# Nanobody variants against E2/UBC family protein E

The nanobody covered a surface made mostly of loops on its target, bacterial E2/UBC family protein E. All structures and outcomes here came from computation, and none was measured.

Target sequence: MSIPDRDTTFLRERGYEWEVVPDPAGSSCVIVRGFDVSGGGFTPAATDLMVRIPPQYPMTPLDMWYCDPPIRLSTNGQFAQASEVIESHIGRSWQRFSRHLNGGWRPGIDSLRSFFALIQRELQGAGRA

Starting binder: EVQLVESGGGLVQPGGSLRLSCAASGFTFRFWHMSWVRQAPGKGLEWIGRITFYGLTNYNPSLKSLVTISRDNSKNTLYLQMNSLRAEDTATYYCARVLILGDGDNDAFDIWGQGTTVTVSS

Computed backbone of the complex, before any changes:
Amino acid sequence: MSIPDRDTTFLRERGYEWEVVPDPAGSSCVIVRGFDVSGGGFTPAATDLMVRIPPQYPMTPLDMWYCDPPIRLSTNGQFAQASEVIESHIGRSWQRFSRHLNGGWRPGIDSLRSFFALIQRELQGAGRA
Amino acid sequence: EVQLVESGGGLVQPGGSLRLSCAASGFTFRFWHMSWVRQAPGKGLEWIGRITFYGLTNYNPSLKSLVTISRDNSKNTLYLQMNSLRAEDTATYYCARVLILGDGDNDAFDIWGQGTTVTVSS
């Protein structure tokens, strides 16, 4: 039920409220509670943000992130592209954002920090299209 | 159904104080910024202030000394405390859910309460 120390250090640096919940399928689910998305042009203003950590991470890449409640673009009420799928994980329903680190995961180099850079760009400061 | 219901209005003497409540239902209140707006009889809407989902407040500068906005996320309730009330504070007071943050009075709201009336009169 643990994630690498560099990842907990990252989460603490950012001042997040987080928890780690084991998934029966073998992943650890990191949940950041009340993640602010209003600056990225989404509504509601916050959501619980979840990332699934596979068992062989950091050798296995992080992939996609999840939101509960679902978030929509504030200007038109639509889901962002490739974010309309709902999946069940750890007893909750999550909106899935199908996003990846472009062209390659670098084992031992990429981490929750580098994956959150993608998340933050889209959800906190890059909602303009 | 999404609802905001204000209460606590009434008649108050000049110099008095009053606390308004706004009960929220049908949505995840703790994840929304919220606002208070008022409308004096025959006048336009006047923004009072807002509170973010995490508790940071911003006020109309002309009302800042008069008002305090707070929230209790465990009770799904928004509050407006008003002190040192004057006749010009007579208005209908609305709570509103913030859809789009702006520069204070430029916030966009998608859900409004029905309002509660405050009358300041001796």

Each candidate was made by mutating the current lead, the best binder up to that point. Numbering ran sequentially along each chain, without an antibody scheme.

## Leu for Phe31, Tyr for Phe53

The first candidate carried leucine in place of Phe31 (CDR1) and tyrosine in place of Phe53 (CDR2). Phe31 had rested against target Gly34, Ala46, Thr47 and Pro69, with backbone hydrogen bonds to Ala45 and Ala46. Phe53 had touched target Asp36, Ala45 and Ala46. For predicted binding, the pair was detrimental. No reliable pose emerged to show why.

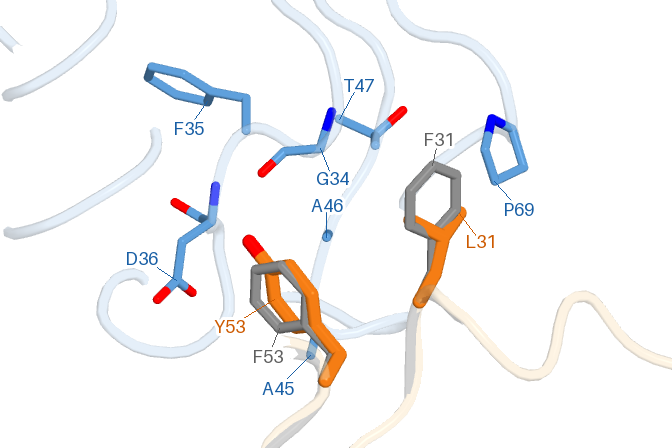
Leu31 and Tyr53 overlaid on the earlier pose near target Gly34, Asp36 and Ala46, with old side chains gray, new ones orange and target residues blue. Only one of the repeated predictions is pictured each time, with dashes for its possible hydrogen bonds; only those that persist from model to model count as bonds in the text.

## Phe for Tyr54, Tyr for Leu99

Phenylalanine went in place of Tyr54 (CDR2), which had grazed target Asp36, and tyrosine in place of Leu99 (CDR3), which had touched target Thr43. The modelled complex appeared less stable than the current lead. Its pose was uncertain, and neither mutation could be singled out.

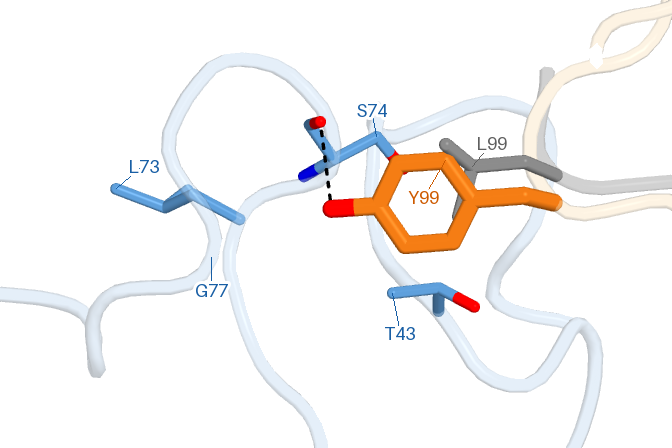
Tyrosine in place of Leu99, with target Thr43 and Ser74.

## Tyr for Phe31, Thr for Leu56

This candidate had tyrosine in place of Phe31, beside target Gly34 and Pro69, and threonine in place of Leu56 (CDR2), which had no steady contact. Together they shifted predicted binding very favorably, and the candidate became the current lead.

Tyr31 kept the old contacts and added hydrogen bonds to target Asp48 and the Gly34 backbone. Thr56 made no lasting contact, so the tyrosine hydroxyl seemed the likelier cause, though it was not tested alone. Elsewhere, binder Tyr54 gained a hydrogen bond to target Asp36, binder Leu101 paired backbones with target Ser74, and binder Ile100 traded target Ser74 for Asn76. Binder His33 lost its hydrogen bond to target Ser38, and binder Leu99 its packing against target Thr43.

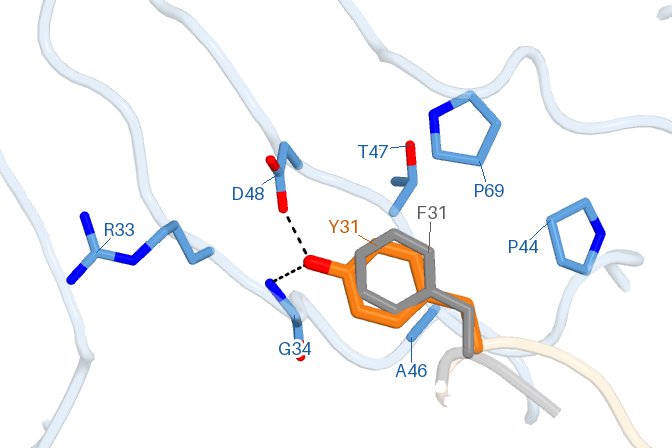
Tyrosine in place of Phe31, with target Gly34, Asp48 and Pro69.

## Val for His33, Leu for Ile100

Valine went in place of His33 (CDR1), which had touched target Ala45, and leucine in place of Ile100 (CDR3), which had lain against target Thr75 and Asn76. Predicted affinity fell sharply. Without a dependable pose, the cause stayed open.

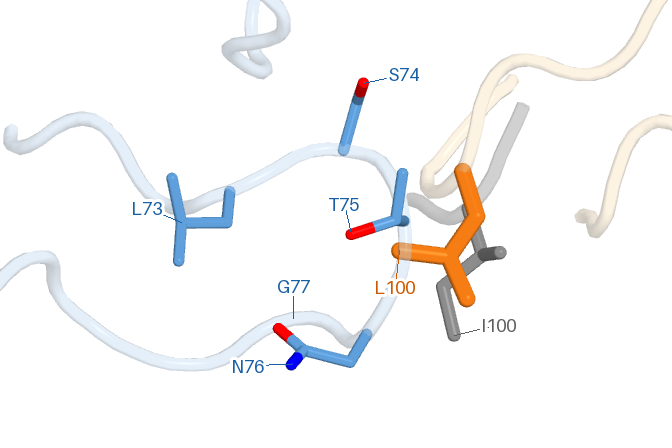
Leucine in place of Ile100, with target Thr75 and Asn76.

## His for Phe53

Histidine in place of Phe53 changed the ring lying against target Asp36, Ala45 and Ala46. The complex was expected to be about as stable as before, and the current lead stayed. His53 hydrogen-bonded to target Asp36 and packed only against Ala45, so a polar gain perhaps offset lost packing.

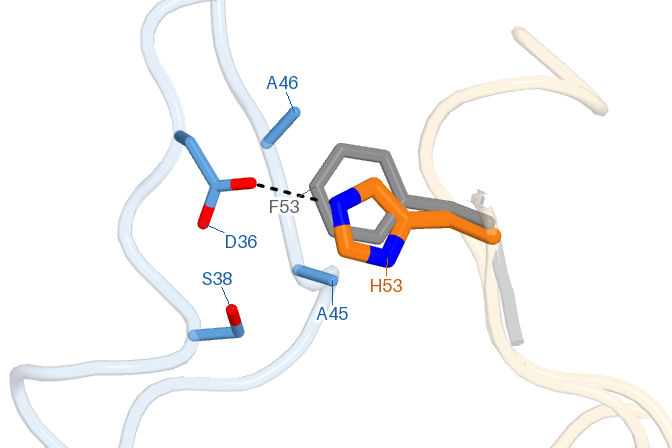
Histidine in place of Phe53, with target Asp36 and Ala45.

## Arg for Tyr31, Phe for Tyr54

Arginine went in place of Tyr31, which had hydrogen-bonded to target Gly34 and Asp48, and phenylalanine in place of Tyr54, the partner of target Asp36. Checked in silico, this looked like a large downgrade. No pose could be trusted, but losing both bonding hydroxyls was a plausible cause.

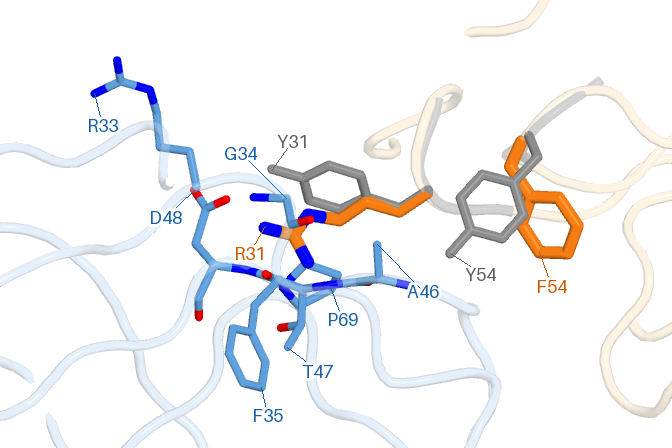
Arg31 and Phe54 overlaid on the earlier pose, with target Gly34, Asp48 and Pro69.

## Asp for Tyr31, Ser for Leu101

This candidate put aspartate in place of Tyr31, next to target Asp48, and serine in place of Leu101 (CDR3), whose backbone had bonded to target Ser74. As far as predicted binding went, the pair was strongly detrimental. The pose was unresolved. Aspartate lacked the ring and may have repelled target Asp48, though serine's share was unknown.

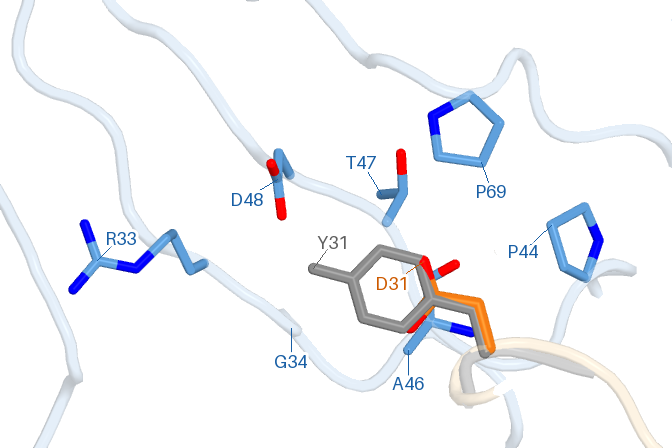
Aspartate in place of Tyr31, overlaid on the earlier pose near target Gly34 and Asp48.

## His for Tyr54

Histidine went in place of Tyr54, which had both touched and hydrogen-bonded to target Asp36. The modelled complex appeared more stable, and this became the current lead. His54 kept the hydrogen bond without the packing. The smaller polar ring may have suited the carboxylate, but the contacts alone did not explain the gain.

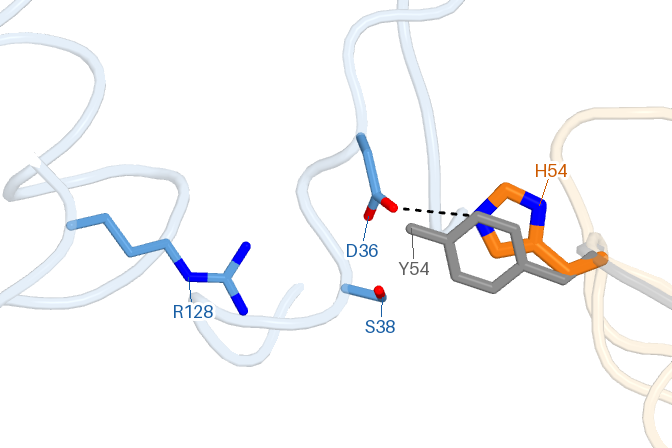
Histidine in place of Tyr54, with target Asp36, Ser38 and Arg128.

## Leu for His33

Leucine in place of His33 changed a side chain resting on target Ala45. It shifted predicted binding very unfavorably. Leu33 only brushed that alanine, suggesting that a branched aliphatic group fitted less well than the flat, polar ring.

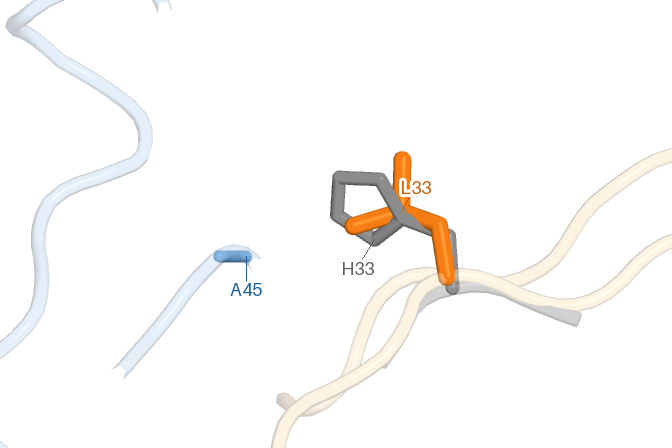
Leucine in place of His33, with target Ala45.

## Tyr for Ile100, Phe for Leu101

Tyrosine went in place of Ile100, which had contacted target Thr75 and Asn76, and phenylalanine in place of Leu101, which had packed and paired backbones with target Ser74. Computed affinity dropped steeply. Tyr100 lay against target Ser74 instead, Phe101 held no steady contact, and binder Leu99 exchanged a backbone hydrogen bond to target Thr43 for packing. The added bulk probably disturbed how CDR3 sat.

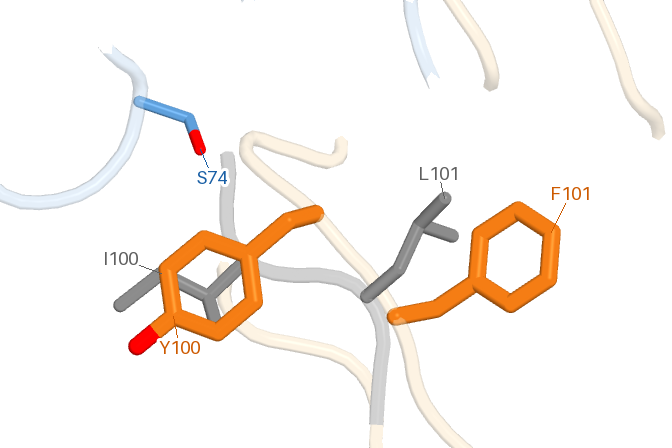
Tyr100 and Phe101 with target Ser74, the old binder overlaid on the new pose.

## Leu for Trp32

Leucine went in place of Trp32 (CDR1), which had covered target Thr43 and Pro44. With it, the complex was expected to be far less stable. No convincing pose emerged. Aromatic faces pack well against proline, and leucine probably could not replace the broad indole.

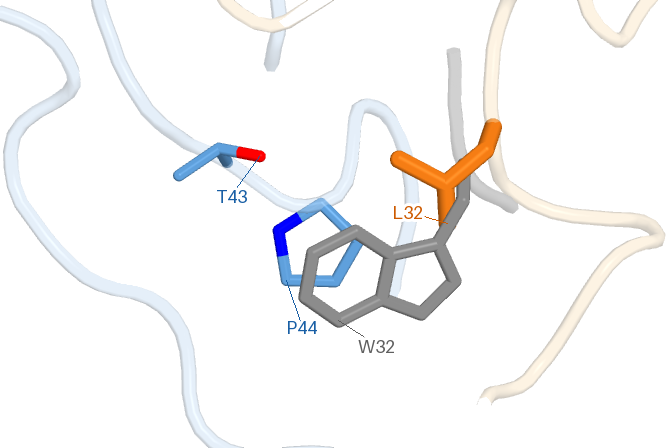
Leucine in place of Trp32, with target Thr43 and Pro44.

## His for Phe53, Lys for His54

This candidate combined histidine in place of Phe53, which had touched target Asp36, Ala45 and Ala46, with lysine in place of His54, which had hydrogen-bonded to the same aspartate. In silico it looked like an upgrade, and it became the current lead.

Lys54 formed a salt bridge with target Asp36, while His53 hydrogen-bonded to that carboxylate and touched target Ala45. Since His53 alone had been neutral in an earlier lead, the charge pair seemed the likelier source of the gain, though the two mutations may have cooperated.

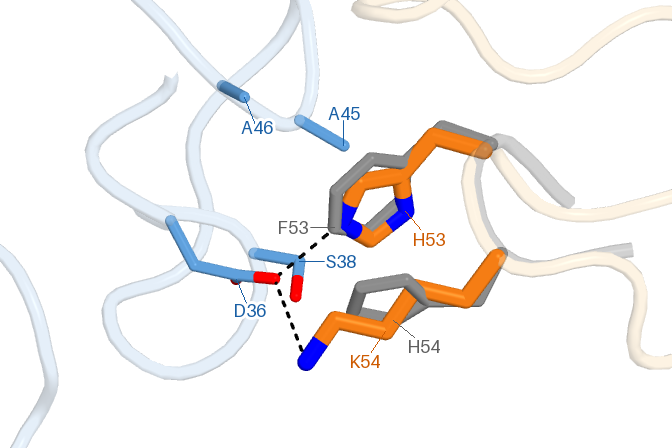
His53 and Lys54 in place of Phe53 and His54, with target Asp36 and Ala45.

## Leu for Tyr31

Leucine went in place of Tyr31, whose partners had included target Gly34, Asp48 and Pro69. For predicted binding, this was severely detrimental. The pose was uncertain, but leucine offered neither ring nor hydroxyl, which likely cost both packing and hydrogen bonds.

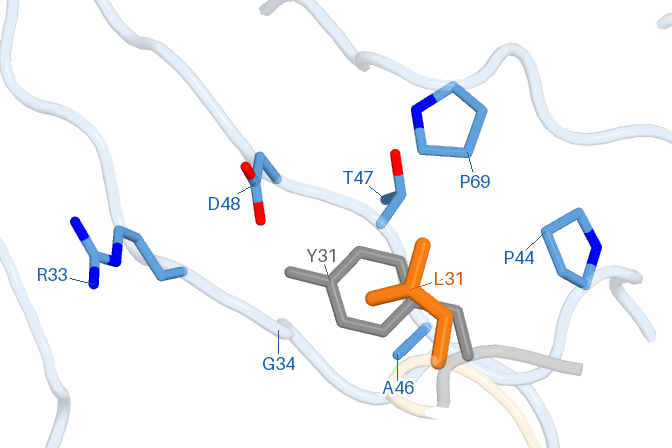
Leucine in place of Tyr31, with target Gly34, Asp48 and Pro69.

## Ser for His33, Leu for Ile100

Serine went in place of His33, beside target Ala45, and leucine in place of Ile100, which had spanned target Thr75, Asn76 and Gly77. The modelled complex appeared less stable than the current lead. Ser33 made no persistent contact, and Leu100 kept only target Asn76. Binder Trp32 lost target Thr43, although binder His53 gained packing against target Asp36. Thinner packing at either mutated site could have explained the decline.

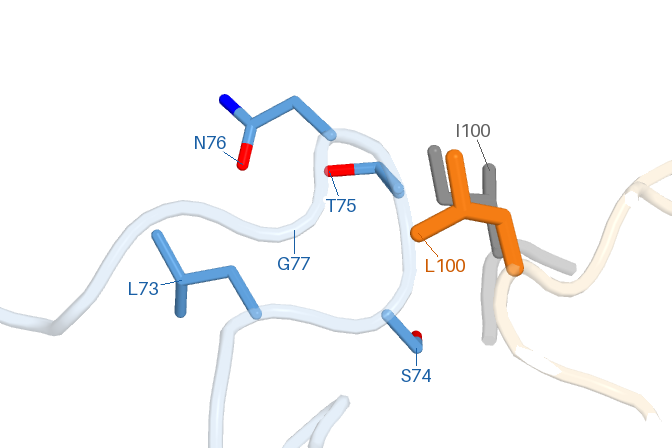
Leucine in place of Ile100, with target Thr75, Asn76 and Gly77.

## Trp for Tyr31, Tyr for Trp32

Tryptophan went in place of Tyr31, the partner of target Gly34 and Asp48, and tyrosine in place of Trp32, over target Thr43 and Pro44. The exchange shifted computed binding very unfavorably. Trp31 kept most of the packing but lost the hydrogen bonds to target Gly34, Ala46 and Asp48, and Tyr32 reached only target Pro44. Aromatic character alone was apparently not enough.

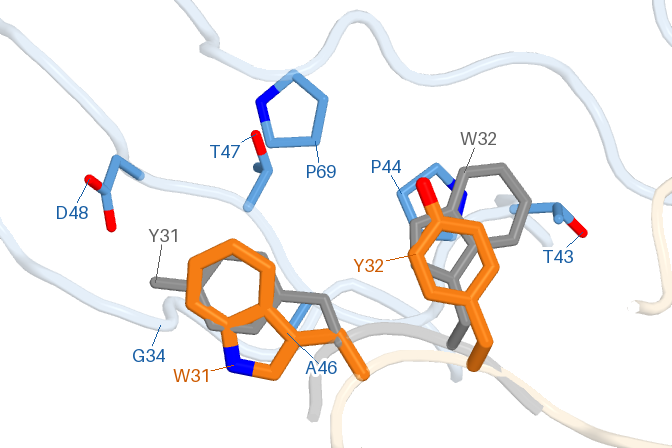
Trp31 and Tyr32 in place of Tyr31 and Trp32, with target Gly34, Pro44 and Asp48.

## Gly for Trp32

Glycine went in place of Trp32, which had lain across target Thr43 and Pro44. Predicted affinity fell a long way. No reliable pose was found, but as with leucine, losing the indole surface was the likely reason.

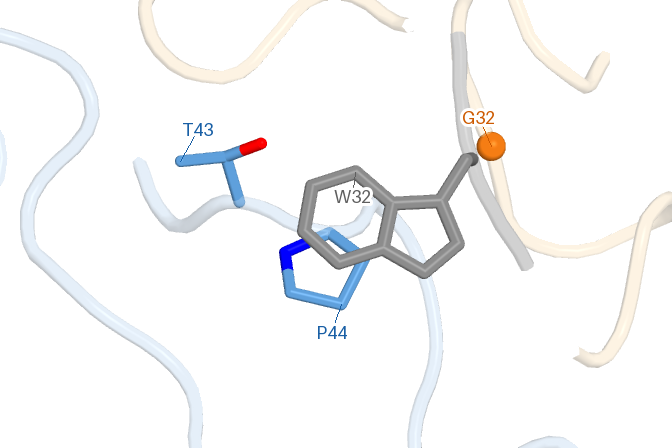
Glycine in place of Trp32, with target Thr43 and Pro44.

## What the predictions favored

The best design carried tyrosine in place of Phe31, histidine in place of Phe53, lysine in place of Tyr54 and threonine in place of Leu56. Its predicted binding was far better than the start's, and its interface was modelled with confidence.

Final binder: EVQLVESGGGLVQPGGSLRLSCAASGFTFRYWHMSWVRQAPGKGLEWIGRITHKGTTNYNPSLKSLVTISRDNSKNTLYLQMNSLRAEDTATYYCARVLILGDGDNDAFDIWGQGTTVTVSS

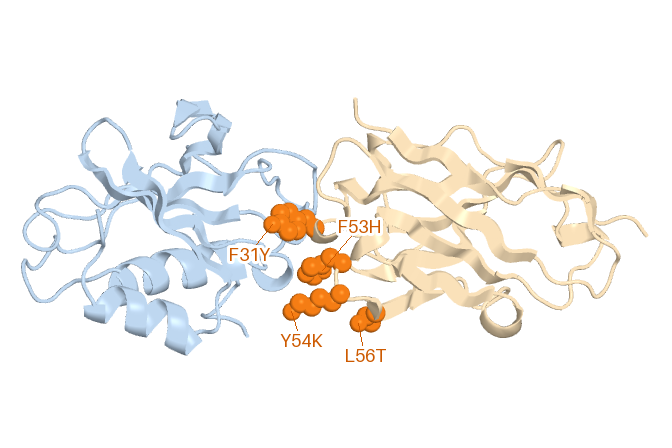
The final complex, with the target pale blue, the binder pale orange and side chains differing from the start as orange spheres.

In CDR1, the predictions favored tyrosine at binder position 31, packed against target Ala46, Thr47 and Pro69 and hydrogen-bonded to target Gly34 and Asp48. Beside it, they favored the broad ring of Trp32 over target Thr43 and Pro44, and His33 against target Ala45.

In CDR2, they favored a hydrogen-bonding side chain and a positive charge, His53 and Lys54, facing target Asp36. Binder position 56 showed no direct role. In CDR3, they favored keeping the aliphatic residues: Ile100 along target Thr75 to Gly77, with Leu99 and Leu101 bonding through their backbones to target Thr43 and Ser74.

The predictions argued against leucine at binder positions 31 to 33 and glycine at 32. On the less direct evidence of paired mutations, they also disfavored charge or tryptophan at 31 and bulky aromatics at 99 to 101.